# An antibody Fv against a BrnT family toxin

The target is a BrnT family toxin from the Rhizobium/Agrobacterium group: MKITFDETKRAKTLRERQLDMAHLTIDFFEHATVFEARDDRFMAIGEFDGLAVTVIFKFLGTEAISVISFRRASRKERTWI

The starting Fv, with heavy (HC) and light (LC) chains each numbered sequentially: VH: EVQLVESGGGLVQPGGSLRLSCAASGLIFSEYSMRWVRQAPGKGLEWVSLISSGGSALYADSVKGRFIISRHNSKNILYLQMNSLRAEDTAVYFCARFDFETMKFVWGQGTAVTVSA VL: DIQLTQSPSFLSASVGDRVTITCRASQGIPLVLAWYQQKPGRAPKLLIYAASTLQSGVPSRFSGSGSGTVFTLTISSLQPEDFATYYCQQYSRIRITFGQGTKLEIK

All structures and outcomes here are computed rather than measured, and real binding may differ.

## CDR-H1 and CDR-H2, facing the target's E36 and D40

For the HC G55A mutant, we'd expect binding on par with the reference, the best design so far, which for now is the starting Fv. HC G55 only grazes the target's D40, and alanine makes no lasting contact. Nearby, HC S53 gains a hydrogen bond to D40 while HC E31 loses its salt bridge to the target's R38, changes that may offset each other.

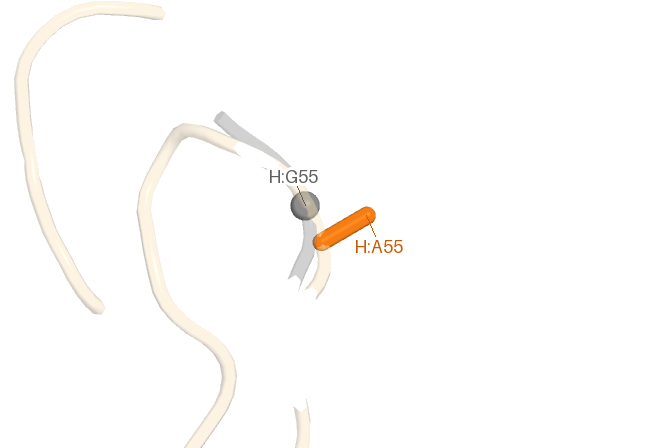
HC G55A, with the old side chain gray and the new one orange; target residues, blue in these close-ups, are too distant to appear. Here and below, any dashes link polar atoms that lie close in one sampled model; the text follows the consensus of the predictions, so the two can differ.

Predicted affinity is reduced after HC R35Q. The arginine forms a salt bridge with the target's E36, whereas the mutant cannot be placed on the target with confidence. Glutamine is shorter and neutral, so it probably leaves that carboxylate without its charged partner.

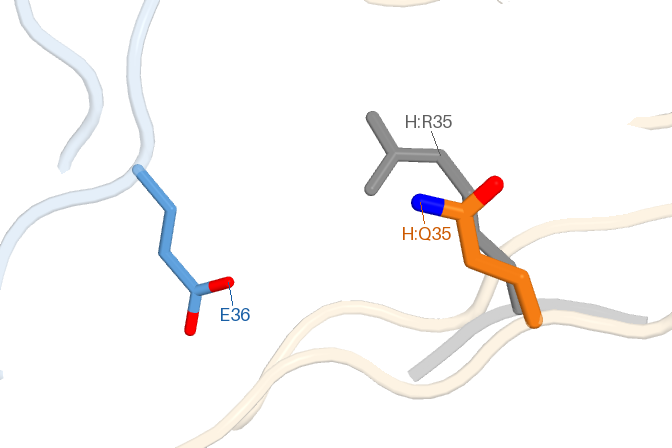
HC R35Q with the target's E36.

Set against the reference, HC S53R is predicted to be far worse. The serine hydrogen-bonds to the backbone of the target's D40, and with arginine no reliable complex emerges. A positive charge might seem to suit this acidic loop, but arginine may be too large for the spot, and the target's R38 could repel it.

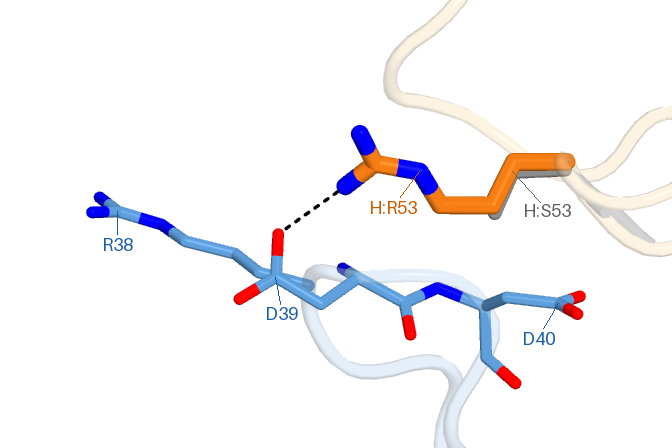
HC S53R with the target's R38, D39 and D40.

For HC G54D, the model expects binding to fall. The glycine's backbone hydrogen-bonds to the target's D40, while the mutant's placement is uncertain. Aspartate plausibly crowds this close approach, and it also brings one negative charge toward another.

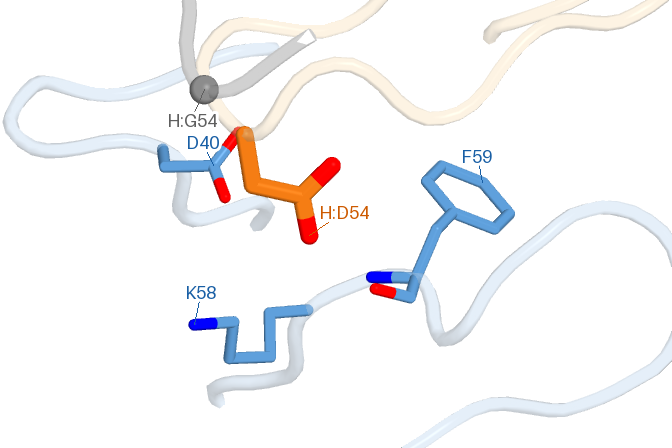
HC G54D, laid onto the earlier design's pose, with the target's D40, K58 and F59.

With serine there instead, HC G54S, we'd expect binding comparable to the reference's. The backbone hydrogen bond survives, and serine adds its own hydrogen bond and packing against the target's D40. HC E31 and HC S53 also bond to the backbone of the target's D39. A small polar residue seems to fit, but extra contacts need not bring a gain, and the starting Fv remains the reference.

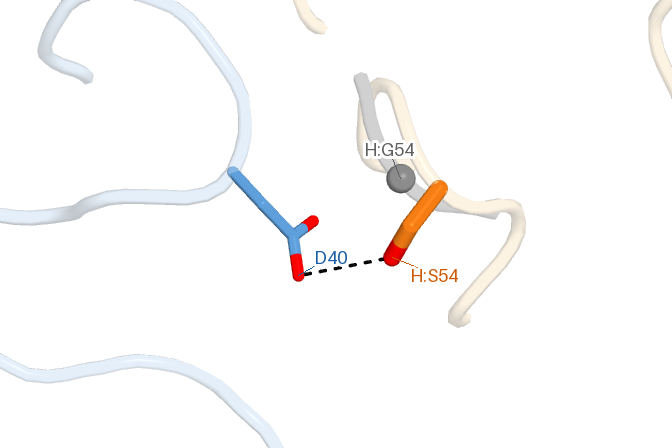
HC G54S with the target's D40.

## The CDR-L3, CDR-L1 and CDR-H2 flanks

Predicted affinity is greatly improved after LC R93K, in CDR-L3. Both residues hydrogen-bond to the backbone of the target's E30 and A32, though lysine gives up arginine's packing on H31. Elsewhere, HC F100 shifts from the target's A37 and R38 to F35 and M43, and HC E31 gains a backbone bond to D39. Lysine's compact amine may suit the backbone carbonyls better, but the contacts do not clearly explain so large a gain. This mutant becomes the reference.

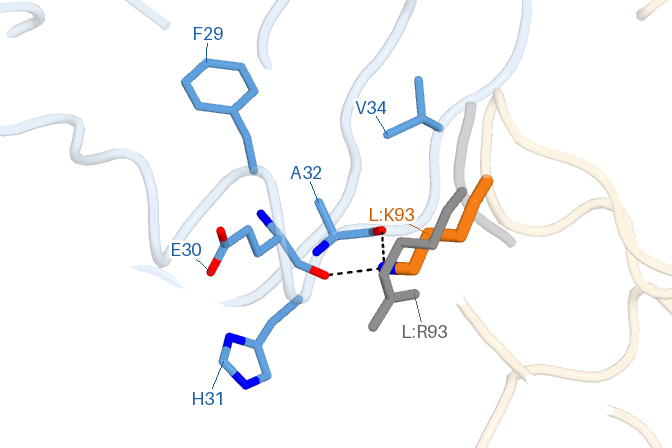
LC R93K with the target's F29, E30, H31, A32 and V34.

HC L58F is predicted to be equivalent to this new reference and is not kept. Leucine and phenylalanine both rest against the target's F59, suggesting that either hydrophobic shape serves.

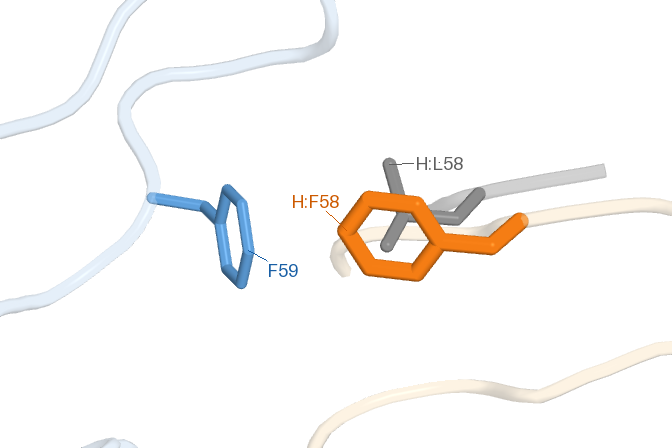
HC L58F with the target's F59.

For LC P30A, in CDR-L1, the model expects binding to hold. Proline lies against the target's T33 and W80, whereas alanine touches I81, and neighbouring LC L31 takes up contact with W80, perhaps compensating. HC F100 returns to the target's A37 and R38 at no apparent cost, a reason not to overread its earlier shift. The reference keeps its proline.

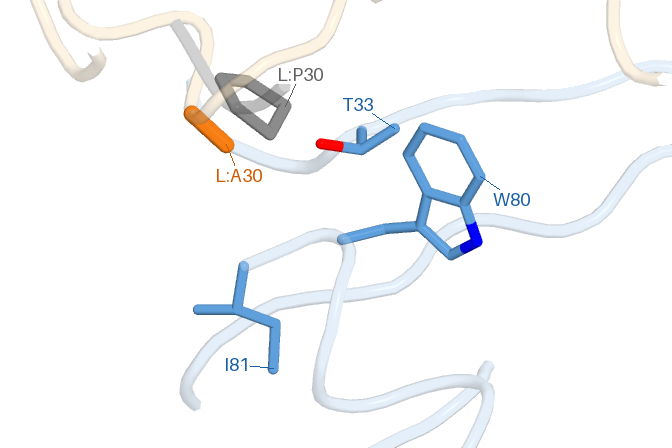
LC P30A with the target's T33, W80 and I81.

For the HC G54L mutant, we'd expect weaker binding than the reference's. The backbone hydrogen bond to the target's D40 persists, but leucine now presses a nonpolar group against that charged residue. Taken with aspartate and serine, this suggests that HC position 54 tolerates only small side chains.

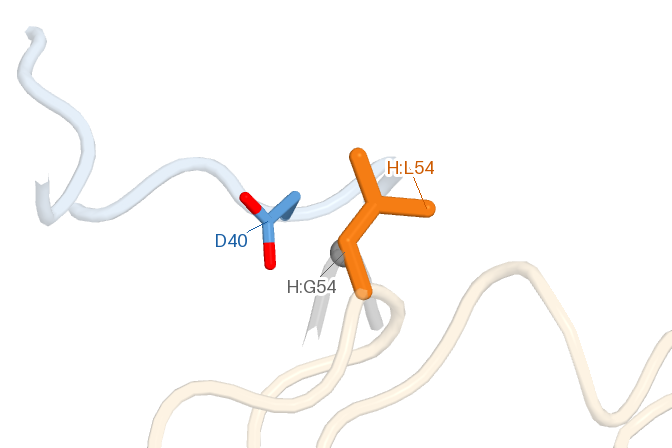
HC G54L with the target's D40.

## The target's strands around F35 and F59

Predicted affinity is sharply reduced after HC F98L, in CDR-H3. Phenylalanine covers the target's F35 and E36, while leucine reaches only E36, and HC F100 loses touch with the target's W80. The broad aromatic ring seems necessary to meet F35, and it may also support the rest of the loop.

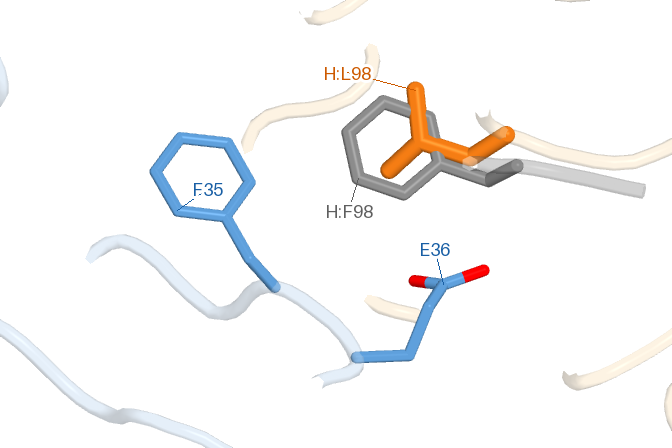
HC F98L with the target's F35 and E36.

Compared with the reference, HC S56E is predicted to be equivalent and is left behind. Glutamate keeps serine's contact with the target's F59 and adds a hydrogen bond to the backbone of G61. That bond may only repay the cost of drawing a charged group away from water.

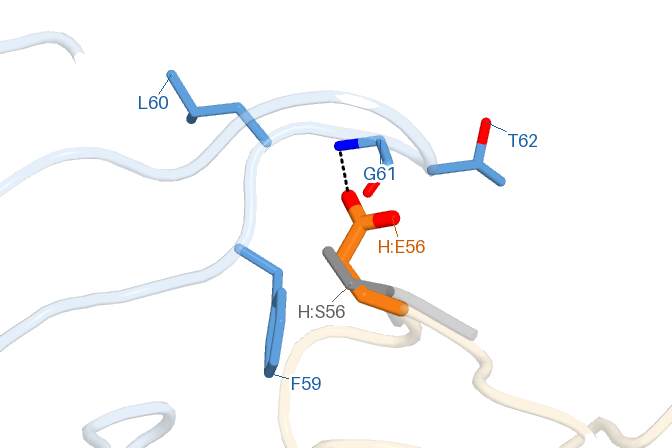
HC S56E with the target's F59, L60, G61 and T62.

For LC I94V, the model expects binding to fall steeply. Valine touches the target's V34 and F42 just as isoleucine does, although HC F100 again loses the target's W80. The local contacts do not explain the drop. One possibility is that removing a single carbon leaves this hydrophobic patch underfilled.

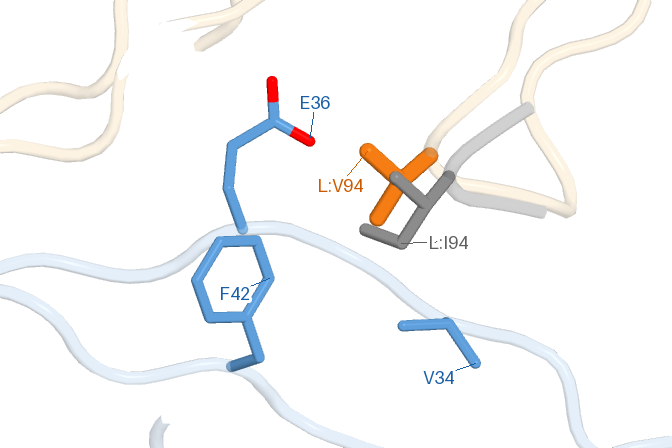
LC I94V with the target's V34, E36 and F42.

For the HC F100L mutant, we'd expect stronger binding than the reference's. Leucine retains the contacts with the target's F35, M43 and W80 and adds A37. A branched side chain may settle among these residues more easily than a flat ring. The same substitution thus fares oppositely at HC positions 98 and 100. The reference now carries HC F100L and LC R93K.

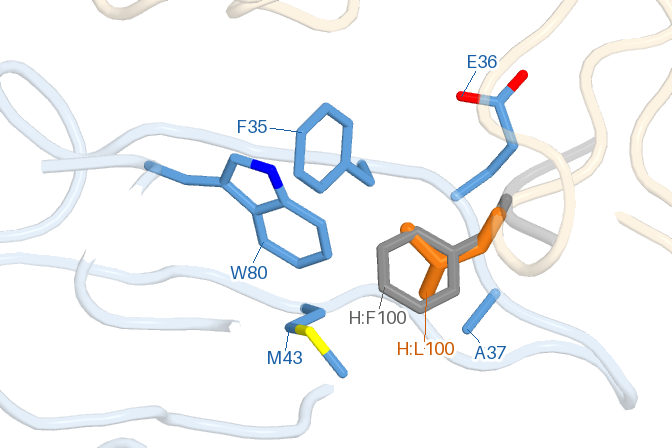
HC F100L with the target's F35, E36, A37, M43 and W80.

## The face shared by both chains

After HC L58F, HC L100F, LC T53S and LC K93R together, predicted affinity is greatly reduced. HC F100 lacks leucine's contacts with the target's A37 and W80, and LC R93 bonds to the backbone of A32 but no longer E30. HC position 58 still meets the target's F59, and LC position 53 makes no stable contact either way. HC Y32 also loses the target's R38, and HC L50 loses F42.

The reversals at HC 100 and LC 93 are the likeliest causes, since each undoes a gain seen on its own, but this mutant cannot apportion the loss. None of its mutations is kept.

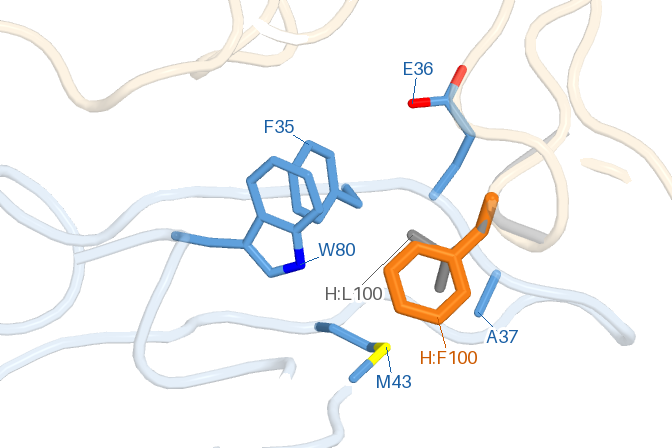
HC L100F with the target's F35, E36, A37, M43 and W80.

Combining HC S56I, HC L58F, LC L31I and LC I94L is predicted to be better than the reference, and all are carried forward. Where HC S56 only brushes the target's F59 in this reference, isoleucine sits against F59 and G61. HC F58 keeps the target's F59 and adds T62. LC L94 adds the target's F35 to V34, F42 and F59, although HC L50 loses F42. LC I31, previously without a stable contact, just skims the target's T79.

Broader hydrophobic coverage is a plausible explanation, but no single mutation can take the credit. Only HC L58F has been tried alone, and it made little difference.

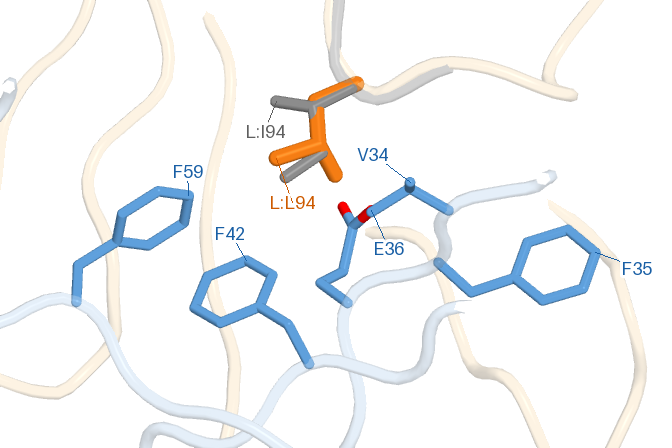
LC I94L with the target's V34, F35, E36, F42 and F59.

## The whole interface

The best design overall carries HC S56I, L58F and F100L with LC L31I, R93K and I94L. Its interface is modelled with confidence, and it is predicted to bind far better than the starting Fv.

Its sequence is: VH: EVQLVESGGGLVQPGGSLRLSCAASGLIFSEYSMRWVRQAPGKGLEWVSLISSGGIAFYADSVKGRFIISRHNSKNILYLQMNSLRAEDTAVYFCARFDLETMKFVWGQGTAVTVSA VL: DIQLTQSPSFLSASVGDRVTITCRASQGIPIVLAWYQQKPGRAPKLLIYAASTLQSGVPSRFSGSGSGTVFTLTISSLQPEDFATYYCQQYSKLRITFGQGTKLEIK

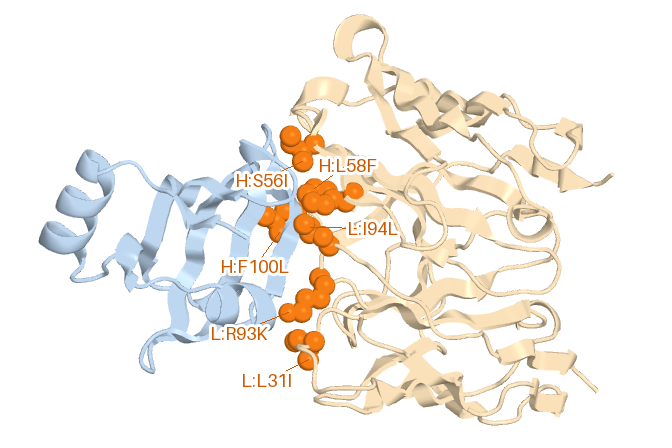
The final complex, with the target pale blue, the binder pale orange and side chains that differ from the start as orange spheres.

The predictions favor close-fitting hydrophobic cover over the target's V34, F35, F42, M43 and W80. That means an aromatic ring at HC 98, leucine rather than phenylalanine at HC 100, and isoleucine or leucine at LC 94, with leucine tested only in combination. HC M103 and LC V32 also cover the target's F35 and W80, though neither is varied here.

Among the polar contacts, the predictions favor arginine at HC 35 for the target's E36, and lysine at LC 93 for the backbone of E30 and A32. Beside the target's D40, they favor small residues: serine at HC 53, and glycine or serine at HC 54. HC E31 and HC E101 pair with the target's R38, but their importance is not tested directly. HC 55, 56 and 58 and LC 30 look more forgiving, and the best design uses HC 56 and 58 to place hydrophobic side chains on the target's F59.

The changes to avoid, on these predictions, are removing the charge at HC 35, putting bulk or negative charge beside the target's D40, and shrinking the side chain at HC 98 or LC 94.